Researcher: The target is 7,8-dihydroneopterin aldolase from Aquiluna, or possibly one domain of it, and the binder is a 68-residue minibinder.

Target sequence: MIYTINLVGLRVHAYHGVLPHETAYGQEFLIDCNYLIEAQSEDELTSTVSYAAIADLLVITATSNTYQLLETLAYQLLAAVLAHSPKITRAGITVHKPMAPIDHEFQDVSVSVSGDRGVD

Starting binder: GPPPRPPYLDLKVGETLVFEYEPEDGSPLERVIIERLSERRHFRITVIDLETGEIKEERSFYVNPNAQ

Here is the predicted structure of the unmutated complex.
């Protein structure tokens, strides 16, 4: 059975960006993640990839380094998820930056990236 | 506990927040001035090179009213 696991709206405070108030004080980012697994029919933790573990991975990846571009952050998050387990065959990441410093009123700015586990 | 809140979000209209910032690229120390322009979370940021006294950057921006 192939499942898509979705984690939506993971809140992370981080310091990505280029302006001094962003790097000094940070801001809230939201992370959406989907990942595909092939699971056995058995009701066991070893048959899946824990969404709690993926959430922890996303938080650590988003806070361990600082990036200038939202696209770079999104790519690093995708790479981390795909590398987390051989059971993950495909993943997608959306990073939201609602406090993006834009001189227009808006609701949200986001970047999305997706990819497959590469062939060796 | 709740996540940290950027302190400029608490400014009243017309108030300013001032701090010094050291750029990662080795550029001179900067003075950063943030002014709240209106009740609609509208801010002006001014960045001053402390070595030359010149304004490096001045722009305005909004913060989403639902953002933390």
């Amino acid at each position: 059975m192939i499942y898509t696991i979705n984690l939506v709206g993971l809140r992370v405070h981080a310091y990505h960006g280029v302006l001094p108030h962003e790097t000094a004080y940070g801001q809230e980012f939201l992370i959406d993640c989907n990942y595909l697994i092939e699971a056995q029919s058995e009701d066991e933790l070893t048959s899946t990839v824990s969404y709690a573990a993926i959430a922890d991975l996303l938080v650590i990846t988003a806070t361990s380094n600082t990036y200038q571009l939202l696209e770079t952050l999104a790519y690093q998050l995708l790479a981390a998820v795909l590398a987390h387990s051989p059971k993950i065959t495909r993943a997608g990441i959306t990073v939201h930056k609602p406090m993006a410093p834009i001189d227009h009123e808006f609701q949200d700015v986001s970047v999305s990236v997706s990819g497959d586990r590469g062939v060796d | 506990g709740p996540p940290p809140r950027p302190p400029y979000l608490d400014l009243k209209v017309g108030e300013t927040l001032v701090f010094e910032y050291e750029p990662e690229d080795g550029s001179p120390l900067e003075r950063v001035i943030i002014e709240r322009l209106s009740e609609r979370r509208h801010f002006r940021i001014t960045v001053i090179d402390l070595e030359t006294g010149e304004i490096k950057e001045e722009r305005s921006f909004y913060v989403n009213p639902n953002a933390q």

Where do they meet?

Modeller: One part of the target's site is a helical patch carrying Pro20, His21, Thr23, Ala24 and Tyr25. The other is a loop from Pro98 to Gln107, nonpolar at first, then acidic at Asp103 and Glu105. The binder's strands cover the patch, and its fourth strand pairs with the loop's backbone. All structures and binding effects here are computed predictions, with no experimental measurement behind them.

Researcher: Call the best design so far the baseline. If Y62T/N64M were built, would it beat the starting binder?

Modeller: Probably not; it is predicted to fall short. Binder Tyr62, on strand four, shares a backbone hydrogen bond with target Ile102 and lies against Asp103, His104 and Glu105. Binder Asn64, in the following loop, touches target Pro98 and hydrogen-bonds to Gln107's backbone. The variant cannot be placed reliably, so its contacts are unknown, and neither replacement can be blamed alone.

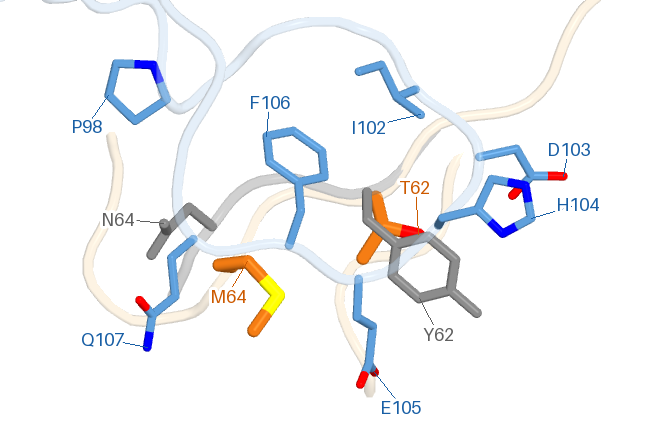
Y62T/N64M near target Pro98 and Ile102 through Gln107, with old side chains gray, new ones orange and target residues blue. The close-ups each come from a single predicted structure, whose polar contacts are dashed; the text goes by what most predictions agree on, which may be fewer bonds.

Researcher: Evaluate H42Y/I45L: better binder, worse binder, or equivalent?

Modeller: About equivalent in the predictions, so the baseline stays. Both sit on the binder's third strand. Tyr42 keeps histidine's hydrogen bond to target Asp103 and adds packing there, while position 45 shifts from target His21 to Leu19. The effects may be small or may cancel.

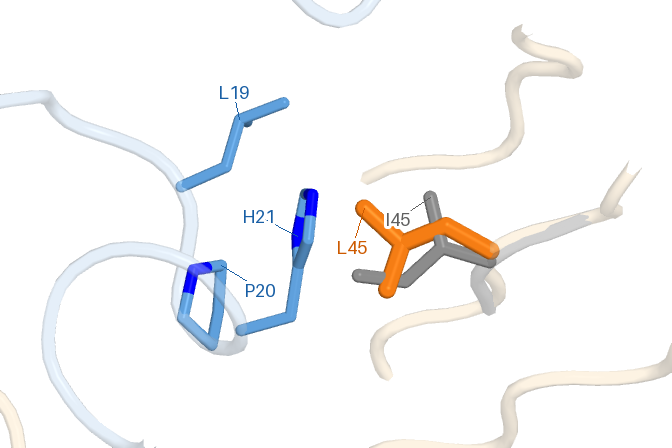
I45L beside target Leu19, Pro20 and His21.

Researcher: Is R59I neutral as far as binding goes?

Modeller: Yes, it is predicted to be neutral, and is not kept. Binder Arg59, on strand four, rests against target Leu19, and isoleucine does too. That contact seems to need only a nonpolar surface, which arginine's stem already offers.

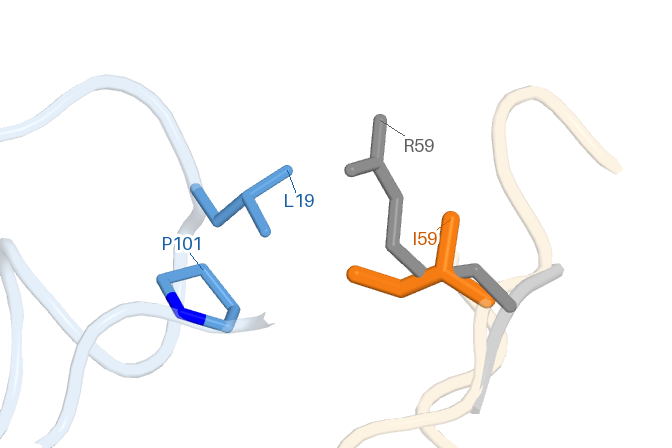
R59I with target Leu19 and Pro101.

Researcher: Where does P7F stand relative to the baseline?

Modeller: Behind it in predicted binding. Pro7, in the binder's opening loop, lies against target Tyr25, and with phenylalanine the design has no dependable placement. Proline fits well against aromatic rings and restrains the backbone, and either property may matter here.

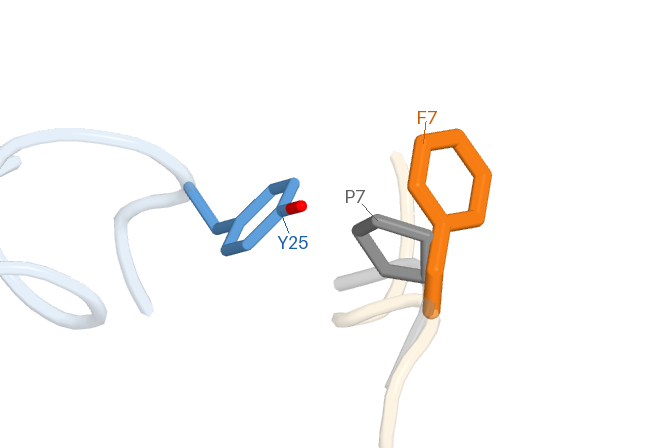
P7F beside target Tyr25.

Researcher: Would an R59F design outdo the baseline?

Modeller: Probably not; they are expected to be even. On the binder's fourth strand, phenylalanine meets target Leu19 as arginine and isoleucine do. An aromatic ring apparently adds nothing, and Arg59 stays.

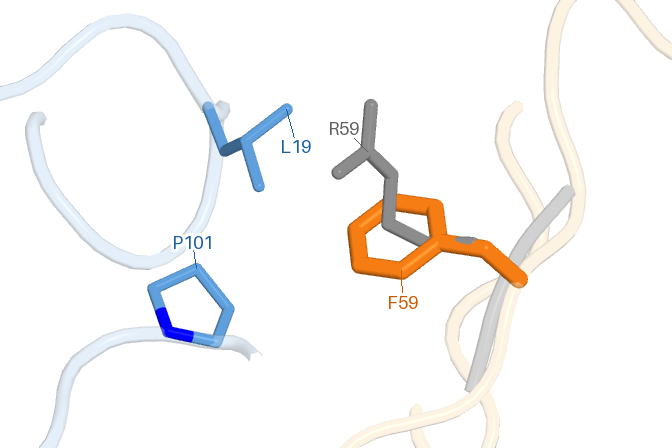
R59F with target Leu19 and Pro101.

Researcher: Is I34L/H42R better, worse or equivalent?

Modeller: A better binder, by prediction, and the new baseline. On strand two, binder Leu34 retains isoleucine's contact with target His21. On strand three, binder Arg42 forms a salt bridge with target Asp103 where histidine makes a hydrogen bond. Binder Asn64 also gains a hydrogen bond to the backbone of target Phe106. Charge pairing is a plausible cause, but neither replacement is tested alone.

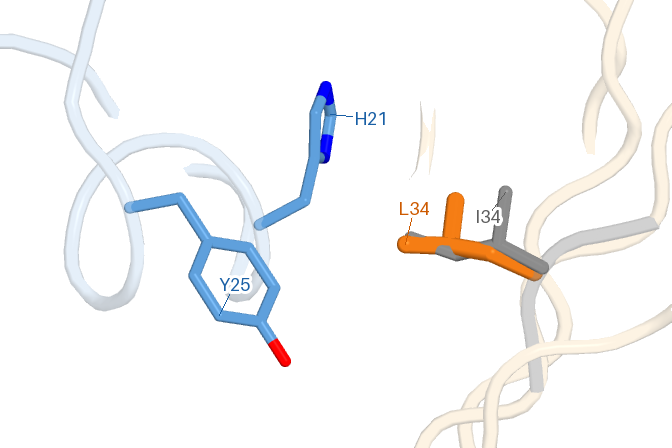
I34L with target His21 and Tyr25.

Researcher: Is E30K a neutral change?

Modeller: Yes, computed binding is about the same, so it is left out. Binder Glu30, on strand two, only grazes target Pro20, and lysine finds no lasting partner. The position is probably too peripheral for its charge to matter.

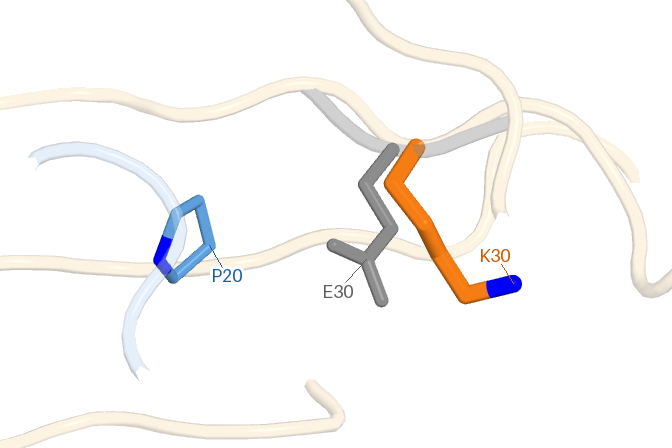
E30K near target Pro20.

Researcher: Where does Y62D fall against the baseline?

Modeller: Behind it, as modelled. The binder's fourth strand keeps its backbone bond to target Ile102, and Asp62 touches target His104 and hydrogen-bonds to its backbone. However, tyrosine's packing against target Asp103 and Glu105 disappears, and a negative charge now sits close to Asp103. Binder Asn64 also loses its bond to target Phe106. Repulsion and lost packing likely outweigh the new hydrogen bond.

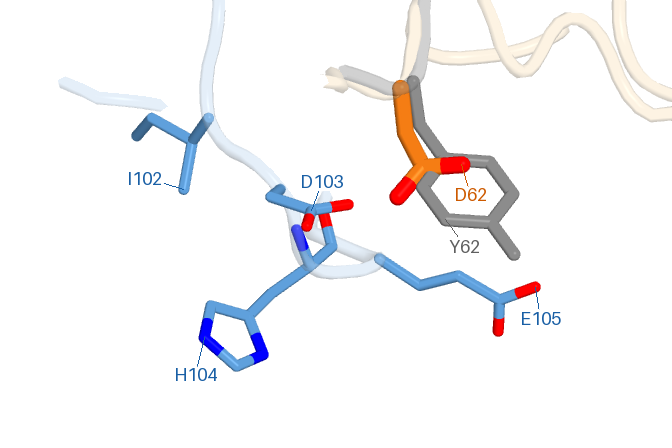
Y62D with target Ile102, Asp103, His104 and Glu105.

Researcher: Assuming N64P were built, would it beat the baseline?

Modeller: Most likely, yes; the prediction favors it, and it is carried forward. In the binder's closing loop, proline gives up asparagine's hydrogen bonds to the backbone of target Phe106 and Gln107, but nestles against both residues and Pro98. Elsewhere, binder Pro4 gains a backbone hydrogen bond to target His13, while binder Tyr8 and Ser60 pick up target Met99 and Asp103, respectively. A stiffer loop may seat the whole binder better.

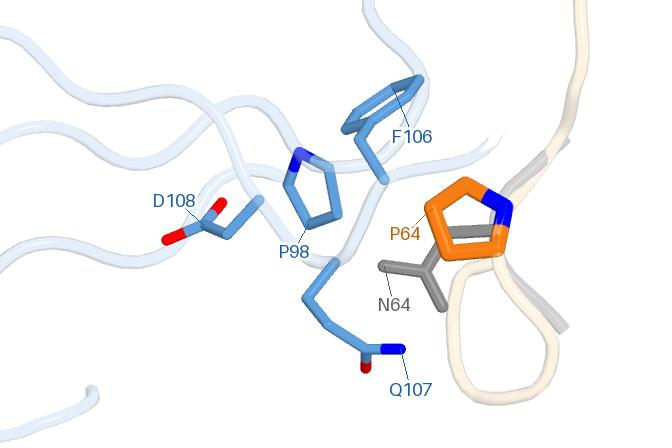
N64P with target Pro98, Phe106, Gln107 and Asp108.

Researcher: How would you rate L9Y: better, worse or equivalent?

Modeller: Worse, in the predictions. Either side chain reaches target Met99 from the binder's opening loop, but other contacts shift. Binder Pro6, Phe19 and Pro64 gain target Tyr25, His21 and Met99, respectively, while binder Pro4 loses its bond to target His13, and binder Ser60 and Pro64 leave target Asp103 and Gln107. The larger ring may nudge the binder out of position.

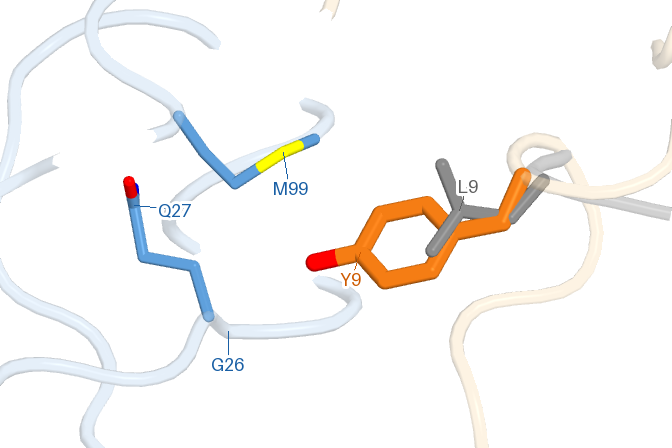
L9Y with target Gly26, Gln27 and Met99.

Researcher: Does P6R leave binding unchanged?

Modeller: No, it is predicted to be detrimental. Pro6, in the same binder loop, only brushes the target. Arginine hydrogen-bonds to target His13 and lies against Gln27 and Met99, but binder Pro4 loses its own bond to that histidine. The new contacts may not repay that loss and a looser backbone.

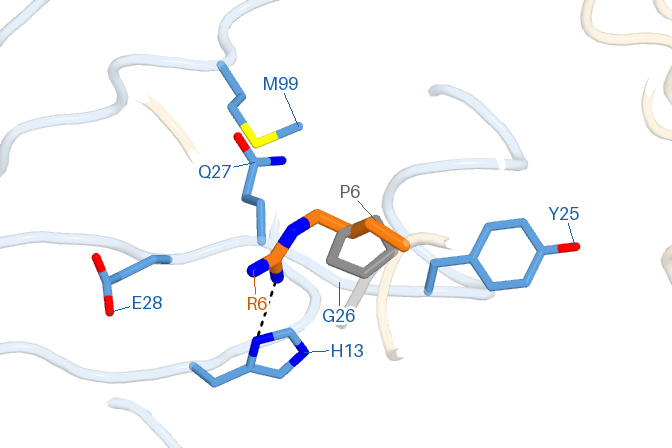
P6R among target His13, Tyr25, Gln27 and Met99.

Researcher: Where does the P7N design stand?

Modeller: Far behind the baseline in computed binding. Binder Asn7 still touches target Tyr25, and binder Pro6 gains target Met99, so the contacts don't explain the drop. Together with P7F, it suggests that this loop position depends on proline's shape or rigidity.

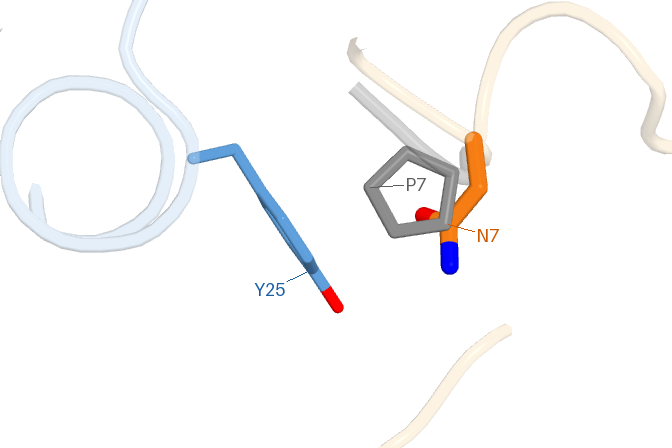
P7N beside target Tyr25.

Researcher: Would F19I/P64N bind more strongly than the baseline?

Modeller: Probably not; it is expected to fall far short. Binder Phe19, on strand one, spans target Pro20, Ala24 and Tyr25, whereas the smaller isoleucine reaches only Tyr25. Binder Asn64 recovers its bonds to the target backbone but lacks proline's packing on Pro98 and Phe106. Binder Tyr21 and Ser60 also part from target Thr23 and Asp103. Undoing N64P presumably costs something, but the share due to F19I isn't isolated.

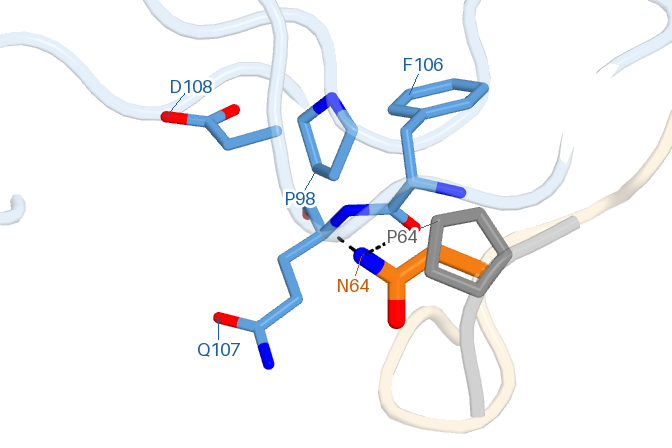
P64N with target Pro98, Phe106, Gln107 and Asp108.

Researcher: Evaluate P64M: better, worse or equivalent?

Modeller: A worse binder, as modelled. Methionine in the closing loop keeps target Phe106 and reaches Glu105, but leaves Pro98 and Gln107. The contacts that binder Pro4, Tyr8 and Ser60 gain with N64P vanish too. Being nonpolar seems insufficient here without proline's compact ring.

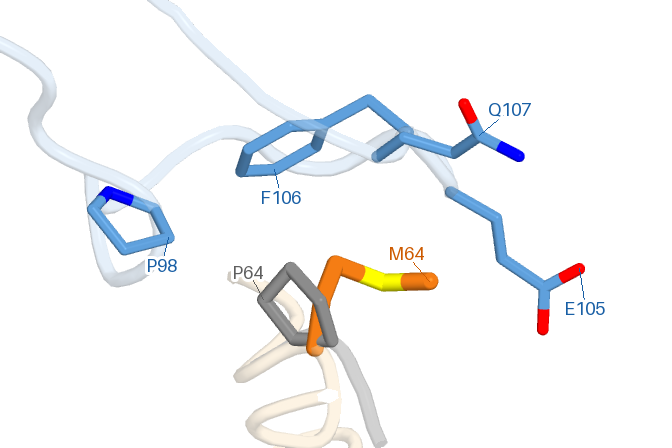
P64M with target Pro98, Glu105, Phe106 and Gln107.

Researcher: Is Y21I neutral for binding?

Modeller: Yes, by prediction, and the baseline stands. Binder Tyr21, on strand one, touches target Pro20 and Thr23 and hydrogen-bonds to the latter. Isoleucine keeps only Pro20, which binder Ile45 now also meets. The hydrogen bond appears dispensable, or the added packing offsets its loss.

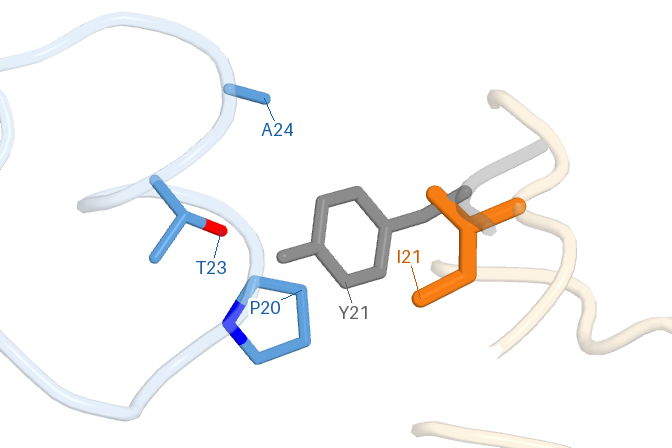
Y21I with target Pro20, Thr23 and Ala24.

Researcher: Where does V47I land relative to the baseline?

Modeller: Ahead in predicted binding, so it is adopted. Valine and isoleucine both sit against target Pro20 from the binder's third strand, and no new partner accounts for the gain. Isoleucine's extra carbon may fill the space beside that ring more snugly.

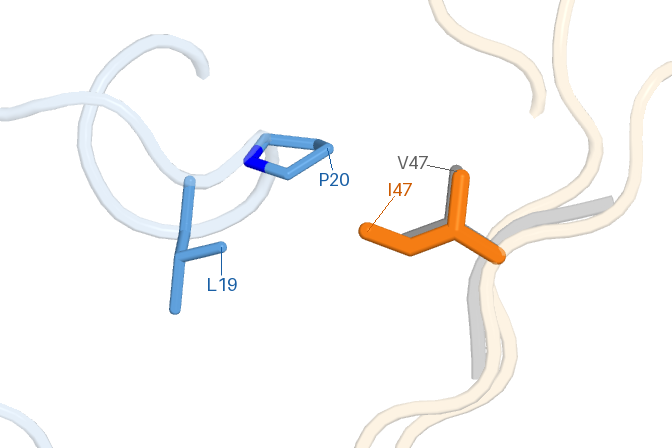
V47I with target Leu19 and Pro20.

Researcher: If R42L/F61D were made, would it beat that baseline?

Modeller: Probably not; it is predicted to be far worse, with no trustworthy bound arrangement. Leucine on strand three cannot make binder Arg42's salt bridge to target Asp103. Binder Phe61, on strand four, contacts target His21, Pro101 and Ile102, linking both parts of the site, and aspartate would put a charge into that largely nonpolar spot. Either replacement, or both, could be responsible.

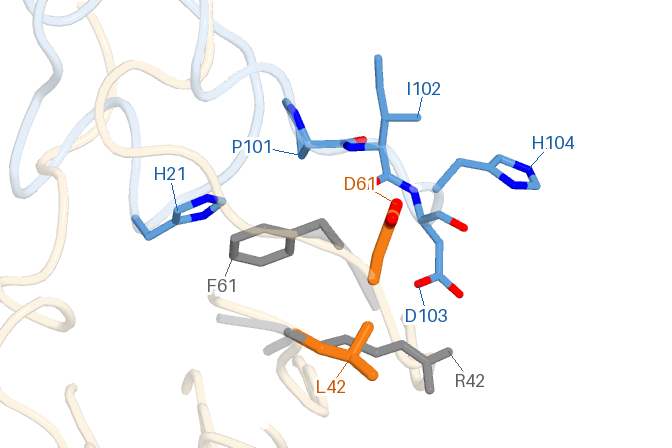
R42L/F61D laid onto the earlier design's pose, with target His21 and Pro101 through His104.

Researcher: Is Y21H/L29P better, worse or equivalent?

Modeller: Roughly equivalent in the predictions, and not kept. Histidine at binder position 21 holds on to target Pro20 and lets go of Thr23, as isoleucine does. Binder position 29, in a loop, has no persistent contact as either leucine or proline.

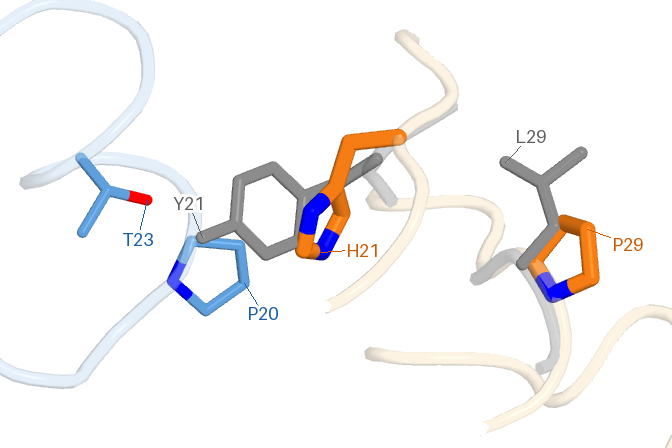
Y21H/L29P with target Pro20 and Thr23.

Researcher: Which design comes out best overall?

Modeller: The one carrying I34L/H42R/V47I/N64P. It is predicted to bind far better than the start, and its interface is modelled with confidence.

Final binder: GPPPRPPYLDLKVGETLVFEYEPEDGSPLERVILERLSERRRFRITIIDLETGEIKEERSFYVPPNAQ

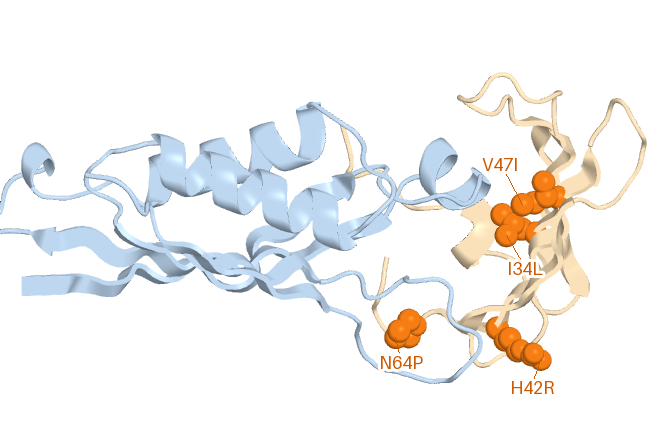
The final complex, with the target pale blue, the binder pale orange and the I34L/H42R/V47I/N64P side chains as orange spheres.

Researcher: What does this target want from a binder?

Modeller: The predictions favor nonpolar cover over the helical patch: binder Phe19 across target Pro20, Ala24 and Tyr25, isoleucine at 47 against target Pro20, and proline at 7 against target Tyr25. Along the target's loop, they favor aromatic residues at binder positions 61 and 62, backbone pairing with target Ile102, and proline at 64. Arginine at 42 suits target Asp103, though its benefit appears only alongside binder Leu34. The evidence for binder Phe19 and Phe61 also comes from paired replacements.

Binder positions 21, 29, 30 and 59 tolerate the alternatives tried. The predictions argue against acidic side chains at 61 or 62, a bulky ring at 9, and replacing the prolines at 6, 7 or 64, even when the newcomer offers a hydrogen bond.